# Editing a minibinder against an Spx/MgsR family regulator

The target was a transcriptional regulator of the Spx/MgsR family from Rosenbergiella.

Target sequence: MTQVTAPTLTLYGIKTCDTVRKARKFLAEFPIDAAYHDFRQQGLDETLLDQLIQGLGVKALLNTRGTTWRSLSDEQKQSASDPAAARQIMLEHPAVIKRPVLVREDGEMLVGFDTAVWSSFIQGGR

Starting binder sequence: SEELLRRADELFERALREGSETLMYQARYYYEQAAFLAAGISPEDLPNLGKVPPMPSRDEFKDNLHQLIEMYPNTEYARKARAMLEFLQ

Here is the predicted structure of the unmutated complex.
């Protein structure tokens, strides 16, 4: 008997990120529905980003150590202390968003891949 | 600039000879800056070239190479980044 409902977990990321690939392989070991949403292929609209910001906060989501961040002007980088500006930067340049992000159907979220933390989270823990 | 590319090429070639991931990371940083300048980013917005950041994890390094390829596909910078991904296998 197969029951197809809303996915229990959703993994967000970018396909070419090795950590995202590792996280997807890890999730495949569990008997649980997990959807994958690629920010580039499937997009990132304001509604989705606002959900992630609500759950994790701008500071937790913003990657300031990568190539895409380094390509921004000093003005843009300095403006990112303002949450509205950081939000706009993430919409325009999804690759500045830390990945993977794992969202559970109860709305709880994690950013960054850690097998011990994710194992607990997948099984309903925190 | 041609000077950034010369420095990057020197580091890249040394990294291959020595099998050095650290030198390869340094070469990537200079290729990245050359790509930014060629794309019209102001020199004043670039990080200080004399202060290459500490090497990140291998996965983060690879992710940065993919970002560079995606930003500037069909360029010499993308070709070097692909070669670096092969080196890091």
């Amino acid at each position: 008997m197969t029951q197809v409902t809303a996915p229990t977990l959703t993994l967000y990321g970018i396909k070419t990120c090795d950590t995202v690939r590792k996280a997807r392989k890890f999730l495949a070991e569990f008997p649980i529905d997990a959807a994958y949403h690629d920010f580039r292929q499937q997009g990132l609209d304001e509604t989705l980003l606002d959900q992630l910001i609500q759950g994790l906060g701008v500071k937790a989501l913003l990657n300031t150590r990568g190539t895409t961040w380094r390509s921004l002007s000093d003005e843009q980088k300095q403006s990112a202390s303002d949450p509205a500006a950081a939000r706009q930067i993430m919409l325009e340049h999804p690759a500045v968003i830390k990945r993977p992000v794992l969202v559970r159907e109860d709305g709880e979220m994690l950013v960054g891949f850690d097998t011990a933390v994710w194992s607990s989270f997948i099984q309903g823990g925190r | 600039s041609e000077e950034l590319l010369r420095r990057a090429d020197e580091l890249f070639e040394r990294a291959l000879r020595e099998g050095s991931e650290t030198l390869m990371y340094q070469a990537r940083y200079y290729y990245e800056q050359a790509a930014f300048l060629a794309a019209g980013i102001s020199p004043e917005d670039l990080p200080n070239l004399g202060k290459v950041p500490p090497m990140p994890s291998r996965d983060e390094f690879k992710d940065n190479l993919h970002q560079l390829i995606e930003m500037y596909p069909n360029t010499e910078y993308a070709r070097k980044a692909r070669a670096m991904l092969e080196f890091l296998q």

Every structure and outcome described here was predicted by computation, and none was measured.

Design 1 made two edits to the starting binder, F36->D in helix 2 and E70->F in helix 3. F36 had rested against target T67, R70 and S71, while E70 had a hydrogen bond to target T16 and a salt bridge to target R40. The result was a large predicted loss, with no reliable placement on the target. Removing either the aromatic packing or the charge pair could have been responsible.

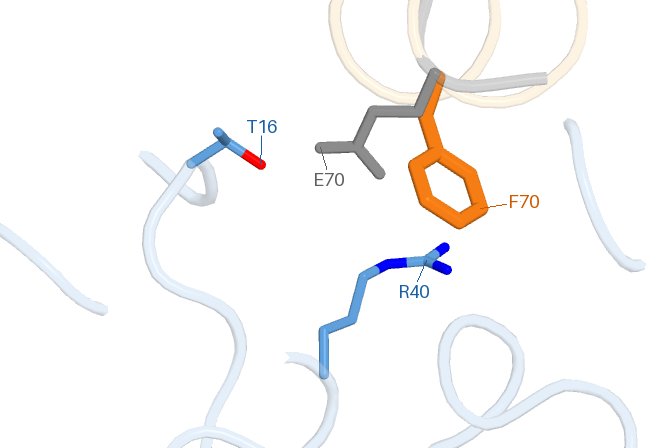
E70->F on the parent's pose near target T16 and R40, with the old side chain gray, the new one orange and target residues blue. Throughout, dashed lines are the polar contacts of just the one model drawn; the description keeps to bonds found in a majority of the models.

Design 2 combined L68->Y and E70->T in helix 3. L68 had only grazed target T67, and E70 had bonded to target T16 and R40. The pair was predicted to be very harmful, and the complex became uncertain. Threonine cannot form the salt bridge, and tyrosine may have crowded the interface, but neither edit was tested alone.

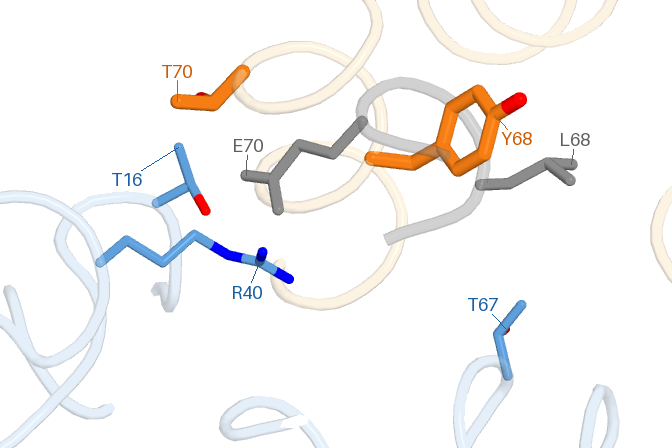
E70->T and L68->Y on the parent's pose, with target T16, R40 and T67.

Design 3 tried I41->L at a binder loop position that touched target S71. This brought a large predicted gain, and the design became the parent. L41 lay against target S73 instead, while binder K62 stopped packing against target D18. Leucine branches farther from the backbone than isoleucine and may have suited the loop better, though these small contact shifts hardly explain so large a gain.

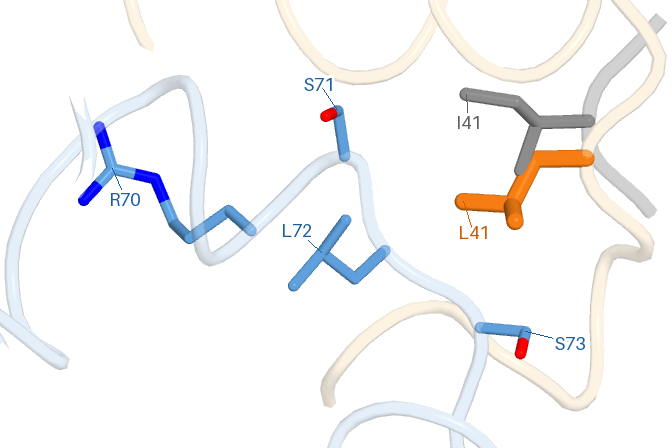
I41->L beside target R70, S71, L72 and S73.

Design 4 introduced D45->N in the same loop. D45 had packed against target S73 and D74, hydrogen bonding to the backbone of D74 despite their shared negative charge. A large predicted loss followed. N45 merely brushed target K77, although binder E32 and M71 gained packing against target R70 and T67, respectively. The lost hydrogen bond and packing probably mattered more than any relief from repulsion.

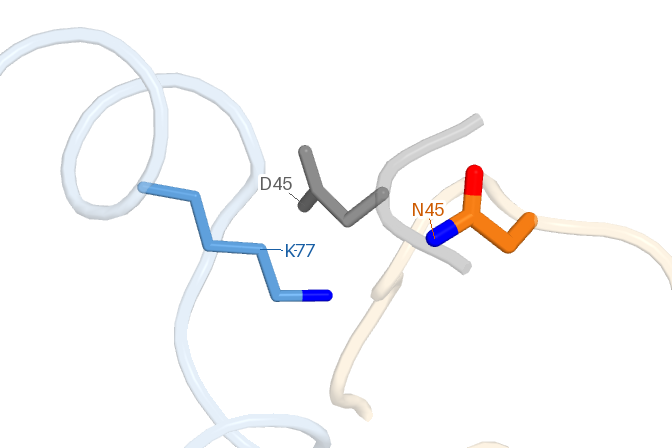
D45->N near target K77, with the parent overlaid on the new pose.

Design 5 paired E60->F with N64->T in helix 3. E60 had formed a salt bridge with target R65, and N64 had made hydrogen bonds with target T67 involving the backbones of both residues. Together the edits were predicted to be very harmful, leaving no dependable model of the complex. Phenylalanine cannot replace the charge, and threonine may have lacked the geometry for those bonds.

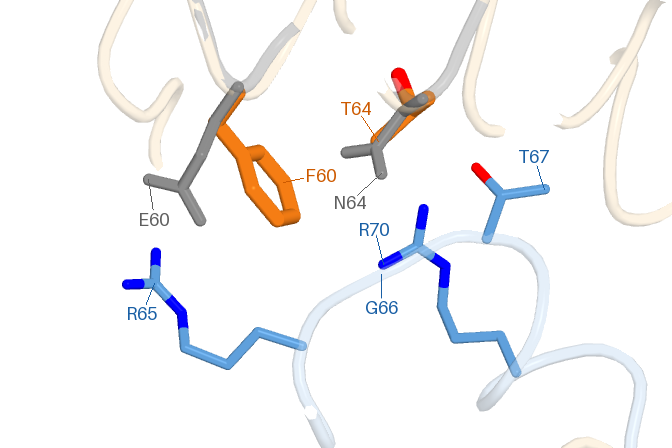
N64->T and E60->F on the parent's pose, with target R65, G66, T67 and R70.

Design 6 made the edit D59->R in helix 3, where the aspartate had paired with target K22 while sitting near the like-charged target D18. The predicted loss was large, and the binder's position was unresolved. Arginine might have attracted D18, but giving up the salt bridge and placing a positive charge beside K22 likely cost more.

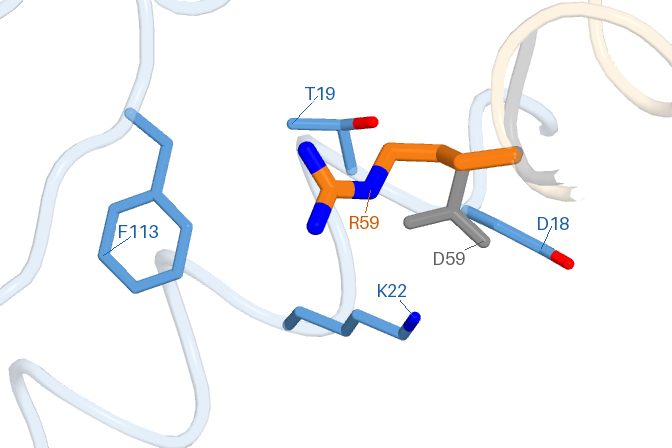
D59->R on the parent's pose, with target D18, T19, K22 and F113.

Design 7 used E60->P to replace the binder's salt-bridge partner for target R65. This was predicted to be very harmful, and no convincing complex emerged. Proline removes the charge and can also distort a helix, so the loss could have had either cause.

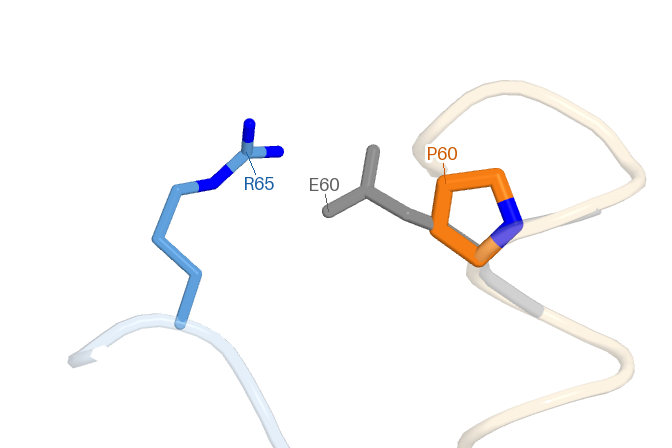
E60->P on the parent's pose beside target R65.

Design 8 carried K62->Y and M71->L, both in helix 3. K62 had made a salt bridge to target D18, and M71 had leaned on target S71. The outcome was a large predicted loss, without a trustworthy binding arrangement. Losing the charge pair was a plausible cause, although the two effects could not be separated.

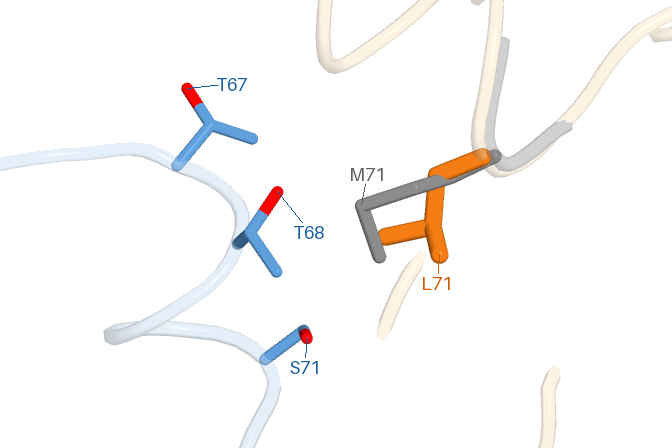
M71->L on the parent's pose, with target T67, T68 and S71.

Design 9 joined L41->Y in the loop with E60->L in helix 3. L41 had touched target S73, and E60 had paired with target R65. The edits were predicted to do substantial harm, and the binder could not be placed reliably. Leucine cannot keep the salt bridge, and tyrosine may have been too bulky for the loop position.

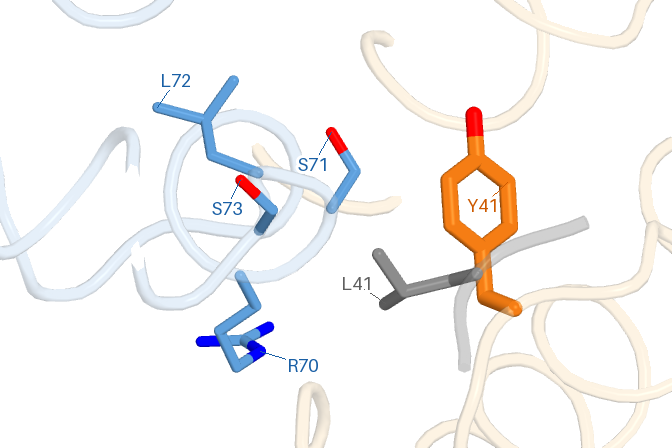
L41->Y on the parent's pose near target R70, S71, L72 and S73.

Design 10 tested D59->M, putting a neutral side chain in place of the acid near target D18 and K22. It gave a large predicted loss and an uncertain interface. Since methionine and arginine both fared poorly here, the simplest inference was that the aspartate's bridge to K22 outweighed its repulsion from D18.

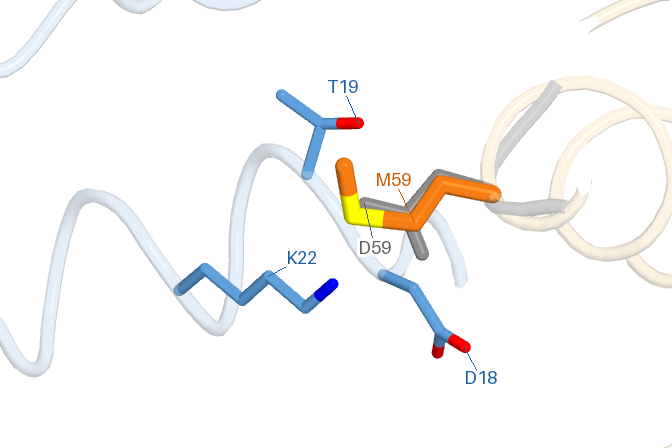
D59->M on the parent's pose, with target D18, T19 and K22.

Design 11 applied D45->G to the loop residue that lay against target S73 and D74. The edit was predicted to be very harmful. G45 made only glancing contact with target D74 and K77, and the hydrogen bond was gone. As with asparagine, the loop appeared to lose an anchor, and glycine may also have made it more flexible.

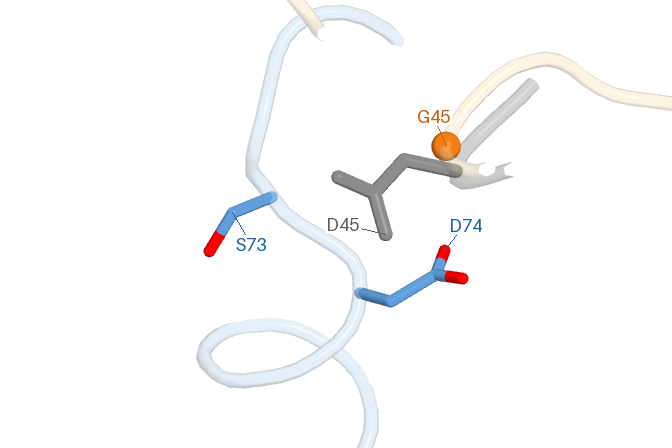
D45->G beside target S73 and D74.

Design 12 combined Q67->S in helix 3 with Y72->L in the following loop. Q67 had packed against target T67 and A95 and hydrogen bonded to both the backbone and side chain of target T68, while Y72 had just reached target S71. The predicted loss was large, with no firm picture of the new contacts. Serine was probably too short to replace glutamine, though the loop edit may have contributed.

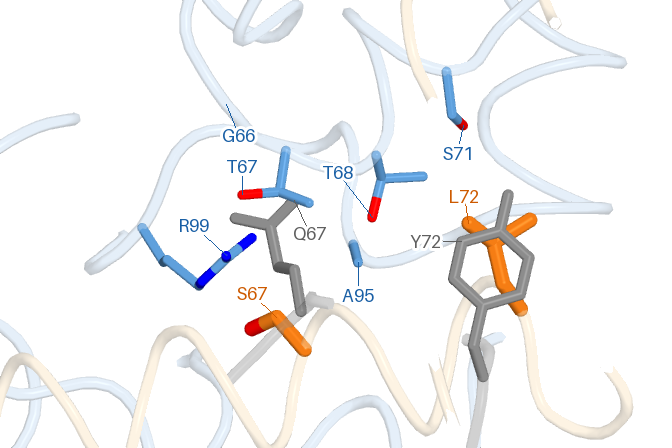
Q67->S and Y72->L with target G66, T67, T68, S71, A95 and R99.

Design 13 made D45->P and Q67->D, changing the binder residues that hydrogen bonded to target D74 and T68. The combination was predicted to be very harmful. P45 had no consistent contact, and binder D67 still touched target T67 but lost target T68 and A95. D67 took over the salt bridge to target R99 from binder D63, which now hydrogen bonded to target T19 and the backbone of target D18. The new contacts apparently could not make up for those lost.

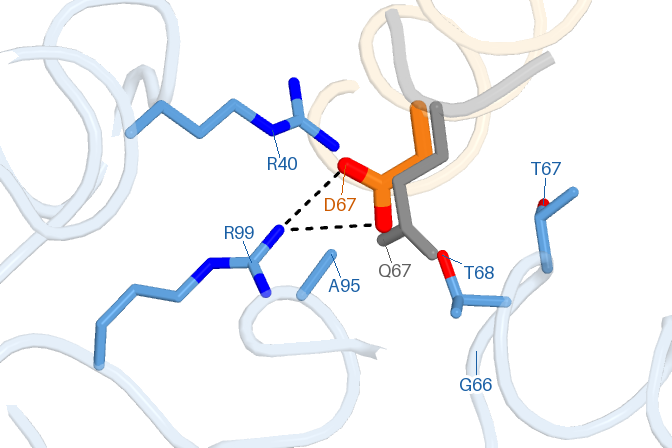
Q67->D with target R40, G66, T67, T68, A95 and R99.

Design 14 paired E70->D with M71->L in helix 3. In the parent, E70 formed a salt bridge with target R40, and M71 rested on target S71. The result was a predicted gain, and both edits joined I41->L in the new parent. D70 kept the bridge and added packing against R40, L71 contacted target T67, and binder D45 stopped packing against target D74. The shorter acid may have fitted R40 more snugly, but neither edit could be credited alone. M71->L had also appeared in design 8, which cast more suspicion on K62->Y there.

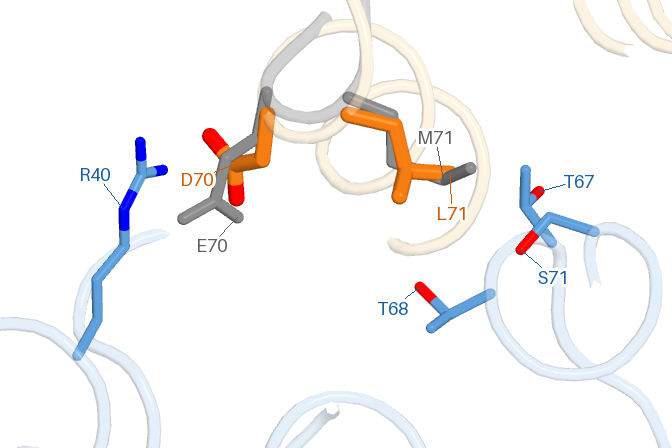
M71->L and E70->D with target R40, T67, T68 and S71.

Design 15 tried F36->Y in helix 2 and L41->V in the loop. F36 had covered target T67, R70 and S71, while L41 now only skimmed target R70, S71 and L72. These edits brought a large predicted loss, and the docking became unreliable. The added hydroxyl may have fitted poorly, or valine, which branches near the backbone like the original isoleucine, may have undone leucine's advantage.

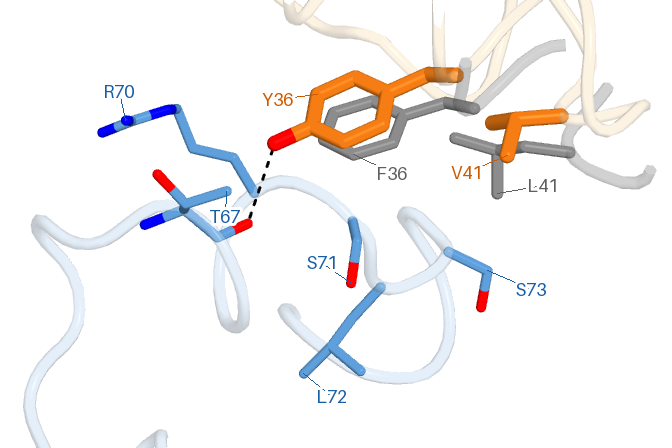
F36->Y and L41->V with target T67, R70, S71, L72 and S73.

Design 16 introduced R28->Q and Y29->T in helix 2. R28 had sat close to the like-charged target R70, and Y29 had no lasting contact with the target. The edits were predicted to be helpful, and both were kept. Neither new residue touched the target consistently. Elsewhere, binder D45 gained a hydrogen bond from its backbone to target K77 and no longer held its charge near target D74, while binder N64 gained packing against target G66. Less repulsion from R70 was a likely reason, although Y29->T could have contributed indirectly.

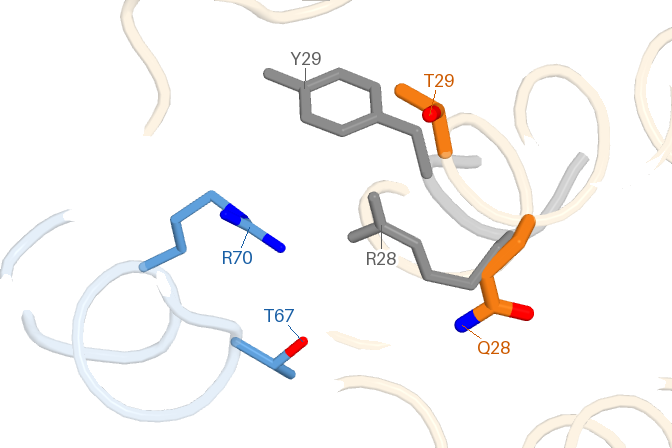
R28->Q and Y29->T near target T67 and R70.

The best design overall was design 16, a large predicted gain over the start. It carried R28->Q, Y29->T, I41->L, E70->D and M71->L.

Final binder sequence: SEELLRRADELFERALREGSETLMYQAQTYYEQAAFLAAGLSPEDLPNLGKVPPMPSRDEFKDNLHQLIDLYPNTEYARKARAMLEFLQ

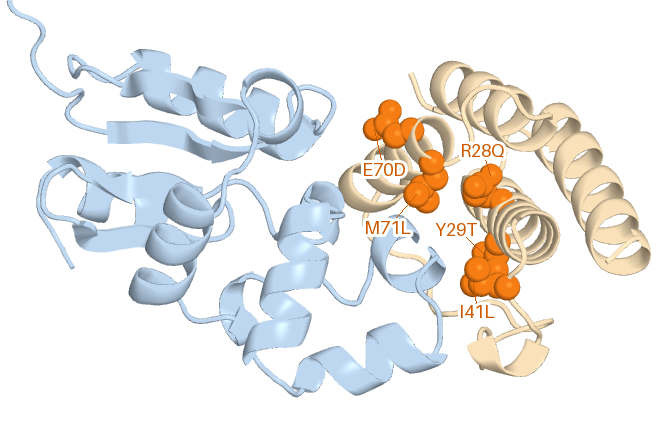
The final complex, with the target pale blue, the binder pale orange and side chains that differ from the start shown as orange spheres.

Against this target, the predictions favored a helix with well-matched charges. Binder D59, E60, D63 and D70 paired with target K22, R65, R99 and R40, respectively, and binder K62 paired with target D18. They also favored amide side chains at binder N64 and Q67, hydrogen bonding to target T67 and T68. From helix 2, the acid E32 and the aromatic F36 both engaged target T67 and R70. In the binder loop, leucine was preferred at 41 and aspartate at 45. Single edits supported the choices at 41, 45 and 59 most directly, whereas E32, D63 and H66, which packed against target T16, were never varied.

The predictions argued against trading salt bridges for hydrophobic side chains, putting proline in helix 3 and, on the evidence of paired edits, shortening Q67 or replacing F36. They also distinguished between like-charge contacts. Removing binder R28, whose only listed contact was repulsive, accompanied a predicted gain. Removing binder D45 or D59, each of which also made a favorable bond, brought large predicted losses.